# Minibinder swaps against a Bacteroidia DUF5018 protein

A tryptophan in a loop, with two acidic residues close by, is the landmark of this site on a DUF5018 domain-containing protein from Bacteroidia. The site also takes in a largely hydrophobic N-terminal helix and several strands and loops. The binder is a 90-residue minibinder with three helices.

Target sequence: MKKNMIKLVKNSLLLMLVLVCSSCLEGNLDDLPAFEEANITDVKFDFRYKDPTDVWIDGEPIVKVVTLSVNDKVINAETGTITCTVSVPAADGPFTEAIRNTVALTNLVGKFNLSTAAVITPQDGAPTLGSPGDFSTTRRYLVKAANGTKKDWTIQITALNK

Starting binder sequence: SDAMLDFFEQMLENDERMLEEALRSGAASPVDDEHAAKFILDKFRQNKDFVRERARRVRGGGEGRLSFQQAMRLIAFRFEHFIEELDAMQ

Backbone model:
């Protein structure tokens, strides 16, 4: 399943890249205005869990998501630093108290907003964004703007409130 | 031009449907494989939305308008990064 999905996406992207390159060869290659910023502009954190009462047709539990509240958020673009606290929402429905108790800084899904057209890469073993990972220690990310500008960022979650 | 942007958007919509079907039809897969599949689908949707927004800014007047060539360069930059992310998963 995973390998077939990767092949499908890569083949599609490569086809579209070929078409893009053909178009660029016909046009003027102006600089990309206003794409110099390499900033993280917001941070969000989810918790993913399995709901044993809601299953696929083969009996495997469906993965569900709860979004944590992000509080006391300080984003300093001058220093490339972010600090915040996160709060776990109350148990509700399939997000039972037992599942809620398993929420920890070691198993969060980070989703960051970036400057227009910027991309982000984990550094020093930091979690891949969009996948569960460990945010219990200060984590480092490299943000790259489309014009080649790079900026180092750190994120620290200073409290997990339940 | 518009025709190429329309093609990209249609191709991405069709790809999304195929990925969603692959996730459903592969539900007998191991749990780790399902987590990876959802991650791929989520990343794909982010890239699809990026393309759609760039296409909107090319077609529309108003705030933040892009030329077709600017949009193509941004899309290429984003897709190259996405391929690198996919290669890192293998």
């Amino acid at each position: 399943m995973k390998k077939n999905m990767i092949k499908l996406v890569k083949n599609s992207l490569l086809l579209m890249l070929v078409l893009v390159c053909s178009s660029c060869l016909e046009g003027n290659l102006d600089d990309l205005p206003a794409f110099e910023e390499a900033n993280i502009t917001d941070v969000k954190f989810d918790f993913r869990y399995k709901d044993p009462t809601d299953v696929w047709i083969d009996g495997e539990p469906i993965v569900k998501v709860v979004t944590l509240s992000v509080n006391d958020k300080v984003i300093n673009a001058e220093t490339g630093t972010i600090t915040c606290t996160v709060s776990v929402p109350a148990a509700d429905g399939p997000f039972t108290e037992a599942i809620r108790n398993t929420v920890a800084l070691t198993n969060l899904v980070g989703k960051f907003n970036l400057s227009t057209a910027a991309v982000i890469t984990p550094q020093d073993g930091a979690p891949t964004l969009g996948s569960p990972g460990d945010f219990s220690t200060t984590r480092r990310y490299l943000v790259k703007a489309a014009n080649g500008t790079k900026k180092d960022w750190t994120i620290q979650i200073t409290a997990l409130n339940k | 031009s518009d025709a190429m942007l329309d093609f990209f958007e249609q191709m991405l919509e069709n790809d999304e449907r195929m990925l969603e079907e692959a996730l459903r039809s592969g539900a007998a897969s191991p749990v780790d494989d399902e987590h990876a599949a959802k991650f791929i689908l989520d990343k794909f949707r982010q890239n699809k939305d990026f393309v759609r927004e760039r296409a909107r800014r090319v077609r529309g007047g108003g705030e933040g308008r892009l030329s077709f060539q600017q949009a193509m360069r941004l899309i290429a930059f984003r897709f190259e990064h996405f391929i690198e992310e996919l290669d890192a998963m293998q």

Nothing here has been assayed: all structures and effects on binding are a model's predictions. Each step makes one or more swaps in the parent sequence, meaning the best design so far, and is compared with it.

## Step 1: A36->Q and F50->Y

Per the model, A36->Q with F50->Y probably lowers affinity for the target. In the parent sequence, these helix 2 residues rest against target K2 and A117, respectively. Both replacements add bulk and polarity, but the variant cannot be placed reliably on the target, so no contacts explain the loss. Neither swap is kept.

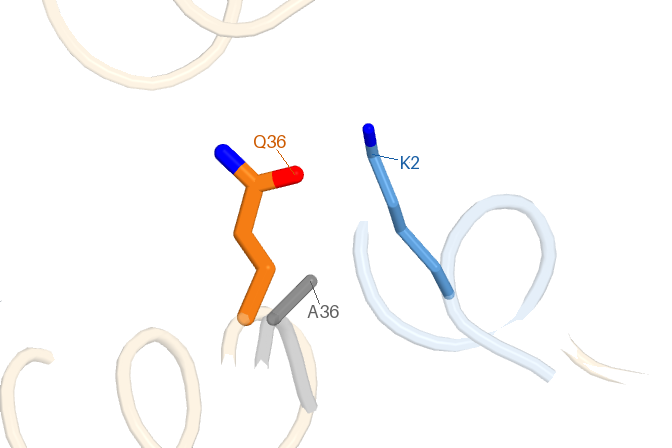
A36->Q near target K2, with the variant laid onto the parent's pose; the old side chain is gray, the new one orange and the target blue. Only one of the repeated predictions is pictured each time, with dashes for its possible hydrogen bonds; the description keeps to bonds found in a majority of the models.

## Step 2: A37->I and F39->Q

If A37->I and F39->Q go ahead, the parent sequence is expected to remain the better binder, so it stays. On helix 2, binder A37 sits against target M1 and M5, and binder F39 against target T128 and G130. A branched isoleucine might crowd the methionines, but the variant's pose is uncertain and the two effects cannot be separated.

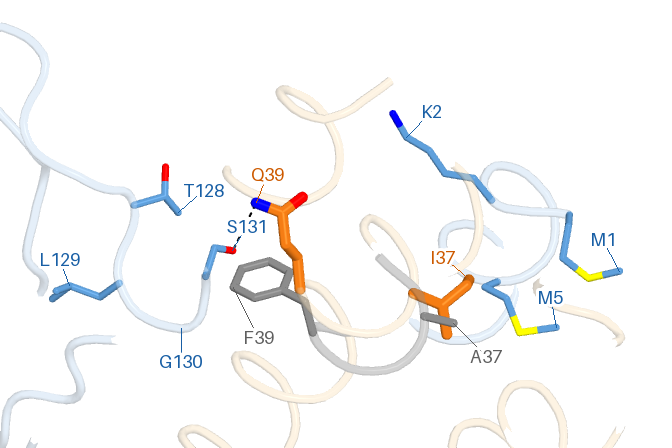
F39->Q and A37->I with target M1, K2, M5 and the stretch from T128 to S131.

## Step 3: R73->K and F79->L

Our model suggests that R73->K with F79->L hinders recognition of the target. On helix 3, binder R73 leans on target L32, while binder F79 nestles among target L13, M16 and L17. Both swaps preserve chemical character but shorten the side chain. Lost reach is a possible cause, though there is no dependable pose to check. The pair is dropped.

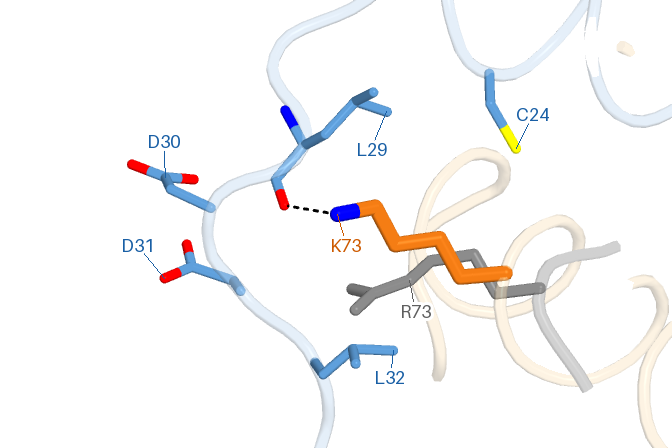
R73->K with target C24, L29, D30, D31 and L32.

## Step 4: F39->A and R54->M

Per the model, F39->A with R54->M probably boosts affinity by a wide margin. Binder F39 touches target T128 and G130, whereas alanine touches only G130. Position 54, also on helix 2, has no lasting target contact before or after.

Binder H35 gains a backbone hydrogen bond to target R48, binder K38 settles against that arginine, and binder K43 hydrogen-bonds to the backbone of target L129. Binder R24 leaves target W56. Removing the ring may let helix 2 seat better, although a contribution from M54 cannot be excluded. Both swaps carry forward.

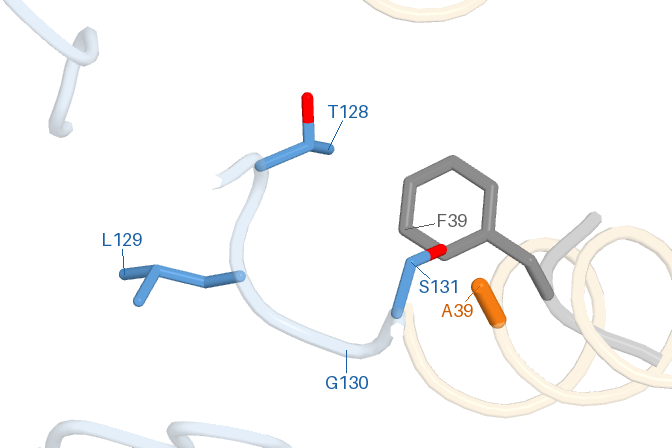
F39->A beside target T128, L129, G130 and S131.

## Step 5: F44->V

With F44->V, the variant is predicted to outperform the parent sequence, and it takes its place. Either side chain on helix 2 meets target V9. Binder D15, S29 and I83 pick up target V9, E60 and K10, respectively, while binder L19 loses target L8 and V9 and binder L23 loses target M1. Valine plausibly preserves the hydrophobic contact while leaving the target helix more room.

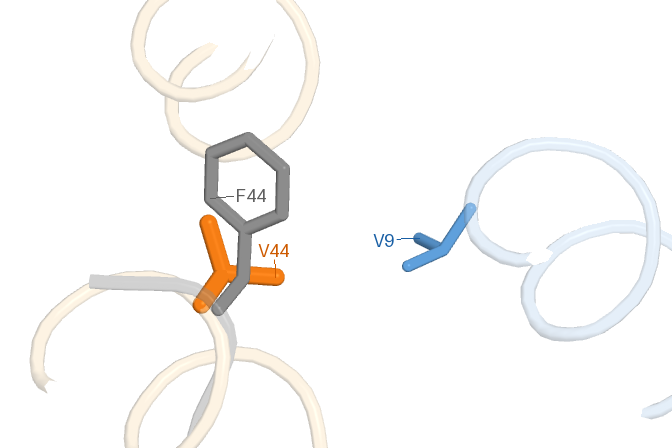
F44->V next to target V9.

## Step 6: L23->M, A27->V and E34->L

Our model suggests that L23->M, A27->V and E34->L together enhance recognition. Position 23 on helix 1 trades a glancing contact with target W56 for equally faint ones with M1 and M5. Loop position 27 leaves target M1 and just brushes E60.

On helix 2, binder E34 hydrogen-bonds to target W56 and the backbone of V63; leucine retains only the packing against V63. Binder L19 regains target V9, but binder S29 loses its hydrogen bond to target D58. These contacts do not readily explain the gain. All three swaps are kept.

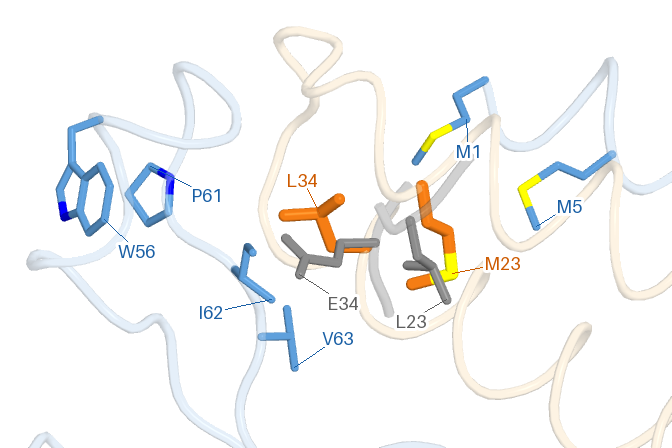
E34->L and L23->M with target M1, M5, W56, P61, I62 and V63.

## Step 7: F82->W

Per the model, F82->W probably leaves affinity about where it is. Both rings reach from helix 3 to target V9 and L13. Binder L19 gains target L8, and binder I83 loses target K10. This patch appears to accept a larger aromatic group without rewarding it, and the parent sequence retains F82.

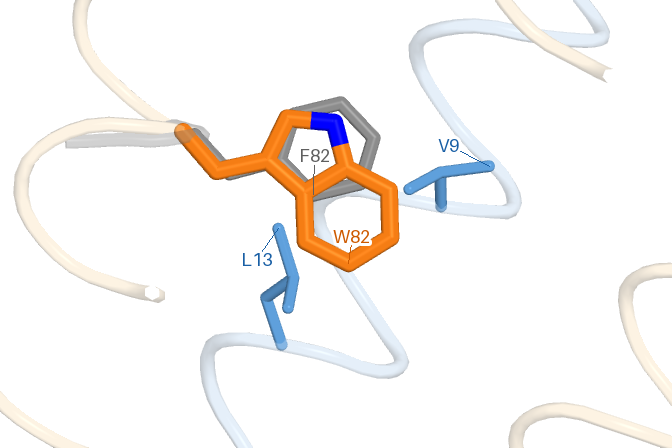
F82->W against target V9 and L13.

## Step 8: L34->Q

Once L34->Q is made, the parent sequence is expected to be outperformed as a binder. Glutamine lies against target V63 as leucine does, and adds hydrogen bonds to the backbone of target P61 and V63. Its amide likely satisfies backbone groups that a hydrocarbon cannot. Among other shifts, binder S29 reaches target W56, and binder D42 loses a salt bridge with target R48. Q34 carries forward.

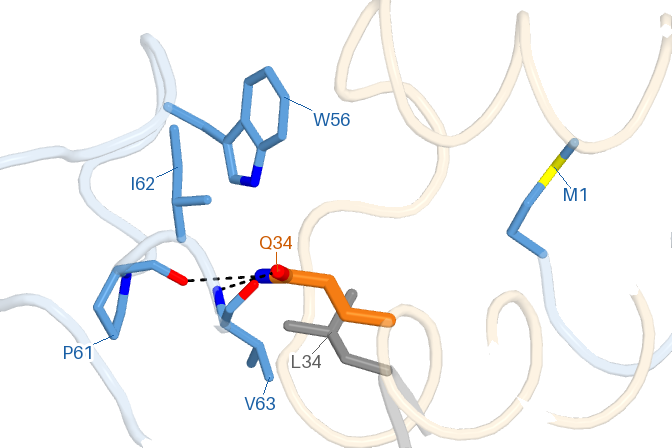
L34->Q with target M1, W56, P61, I62 and V63.

## Step 9: I40->K

Our model suggests that I40->K severely hinders recognition. The isoleucine on helix 2 only grazes target M5, I6 and V9, while lysine rests on I6. Binder A28 loses target M5, and binder S29 loses target W56 and D58. The likely cost is a charge placed among hydrophobic side chains, where it would be poorly hydrated. I40 stays.

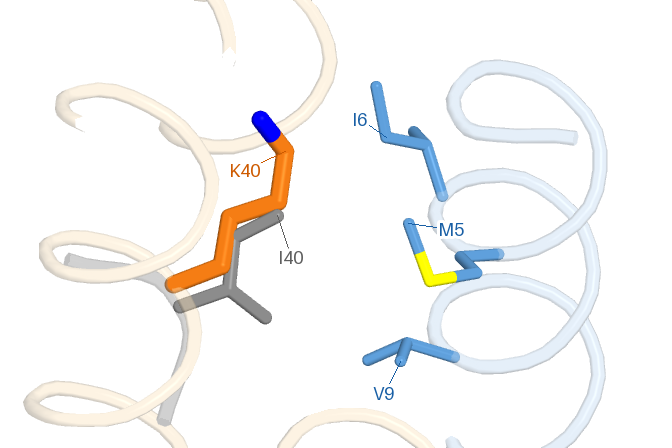
I40->K among target M5, I6 and V9.

## Step 10: M23->L

Per the model, M23->L probably makes little difference to affinity. In this background, either residue only skims target W56, and the one contact lost is between binder R57 and target F35. Since this restores the starting residue, it hints that the gain in step 6 owes more to position 27, position 34 or both. The parent sequence keeps M23.

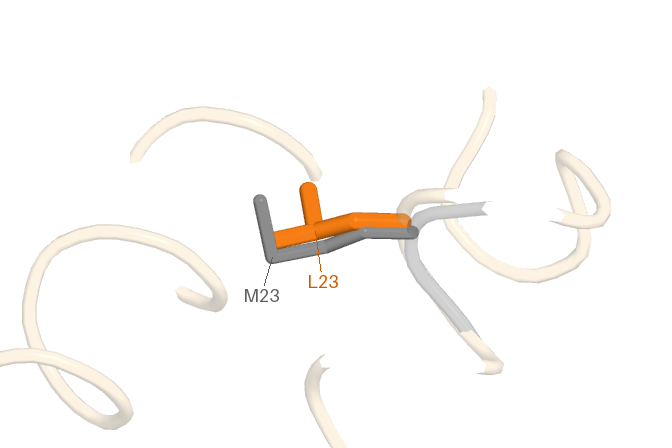
M23->L, with no target residue near enough to draw.

## Step 11: K38->F

If K38->F goes ahead, the variant is predicted to roughly match the parent sequence. Both side chains extend from helix 2 across target R48, V63 and V65. The lysine's hydrogen bond to the V63 backbone disappears, as does the salt bridge from binder D42 to target K111. Packing by the ring may offset those polar losses. K38 is retained.

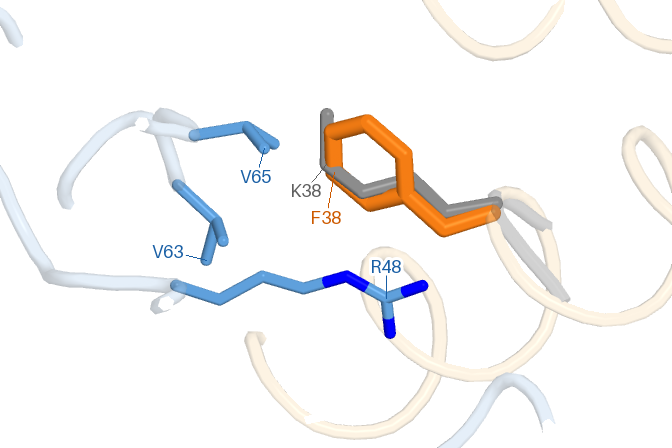
K38->F with target R48, V63 and V65.

## Step 12: L12->P, Q69->V and E80->F

Our model suggests that L12->P, Q69->V and E80->F together greatly impair recognition. In the parent sequence, binder L12 meets target M16, binder E80 meets target L17, and binder Q69 has no consistent partner. The variant yields no trustworthy pose. Proline inside helix 1 is a natural suspect because it interrupts backbone hydrogen bonding, but it is not tested alone. All three are discarded.

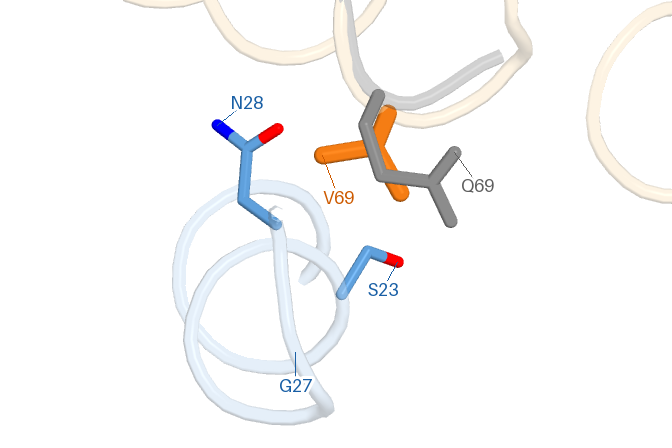
Q69->V near target S23, G27 and N28, with the variant laid onto the parent's pose.

## Step 13: A37->W

Per the model, A37->W probably lowers affinity. Tryptophan touches target M5 just as alanine does, but its neighbors rearrange. Binder A28, S29 and V31 lose target M5, E60 and P61, respectively. New contacts, including a salt bridge from binder D33 to target K2, apparently do not compensate. The bulky ring may displace the binder's nearby loop, and A37 stays.

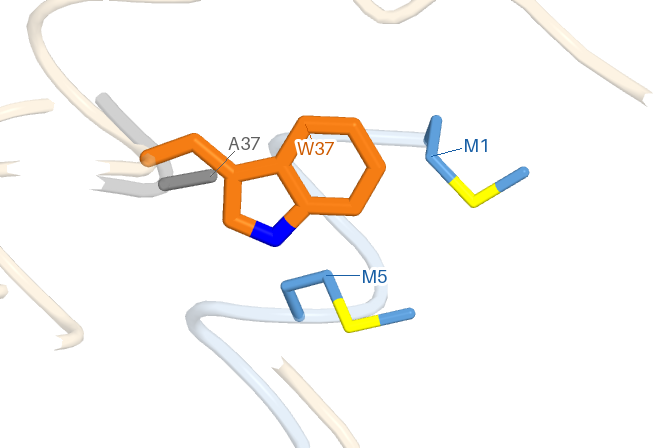
A37->W beside target M1 and M5.

## Step 14: P30->K and H35->D

With P30->K and H35->D, the parent sequence is expected to be about equaled as a binder. In the binder's loop, P30 scarcely reaches target E60, whereas lysine forms a salt bridge with it. On helix 2, aspartate replaces the histidine's hydrogen bonds to target R48 with a salt bridge, keeping target P132 but losing the packing on R48 and V63. The charge pairs may only repay the lost contacts and the cost of shedding water. Neither swap is adopted.

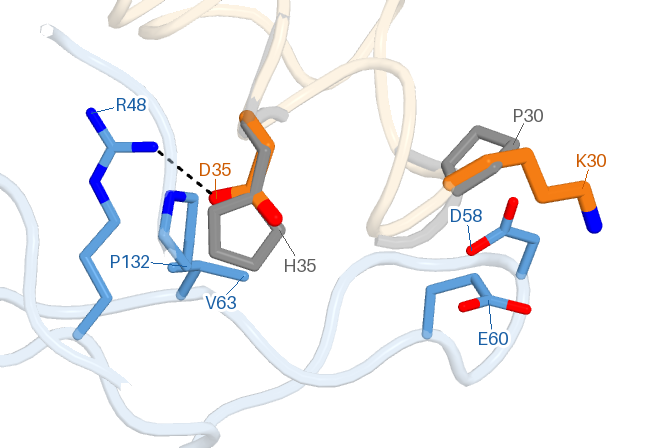
H35->D and P30->K with target R48, D58, E60, V63 and P132.

## Step 15: A36->L and F77->H

Our model suggests that A36->L with F77->H strongly hinders recognition. Binder position 36 touches target K2 either way. On helix 3, F77 covers target V119, K144, A145 and A146; histidine keeps V119 and A146 and hydrogen-bonds to the backbone of target A117. Binder A28 also loses target M5, and binder S29 loses target D58. A smaller, polar ring may suit this patch poorly, or leucine may crowd the target's N-terminus. Both swaps are dropped.

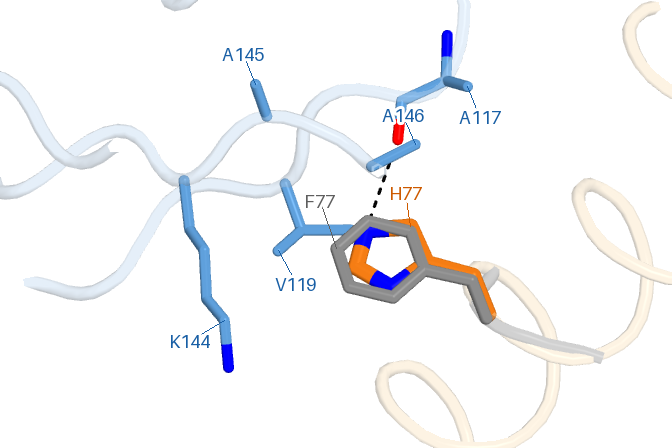
F77->H with target A117, V119, K144, A145 and A146.

## The best design and what this target wants

The step 8 design ranks highest and is predicted to bind far better than the start, with a confidently modelled interface. It carries L23->M, A27->V, E34->Q, F39->A, F44->V and R54->M.

Final binder sequence: SDAMLDFFEQMLENDERMLEEAMRSGVASPVDDQHAAKAILDKVRQNKDFVREMARRVRGGGEGRLSFQQAMRLIAFRFEHFIEELDAMQ

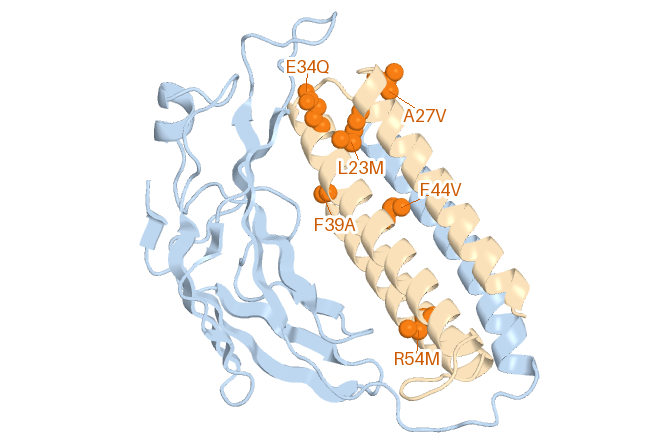
The final complex, with the target pale blue, the binder pale orange and side chains that differ from the start as orange spheres.

The predictions favor a hydrophobic cradle for the target's N-terminal helix, built from binder F8, M11 and L12 on helix 1, V44 on helix 2, and F79, F82, I83 and L86 on helix 3. Polar contacts accompany it: binder D15 with target S12, and binder D87 with target K10. Many of these positions are never varied, so their roles rest on the modelled structure alone.

Around the target's W56 loop and strands, the favored design offers hydrogen-bonding side chains: S29 for target D58, H35 for target R48 and, best supported, Q34 for the backbone of target P61 and V63. Binder F77 supplies a nonpolar ring over target V119 and A146.

On helix 2, the predictions favor compact residues: alanine over tryptophan at 37, valine over phenylalanine at 44 and, on the evidence of combined swaps only, alanine at 36 and 39. Binder positions 23, 38 and 82 tolerate the alternatives tried, and the paired salt bridges at 30 and 35 bring no clear gain. The model argues against lysine at 40, a bulky ring at 37 and, less certainly, proline in helix 1 or a polar ring at 77.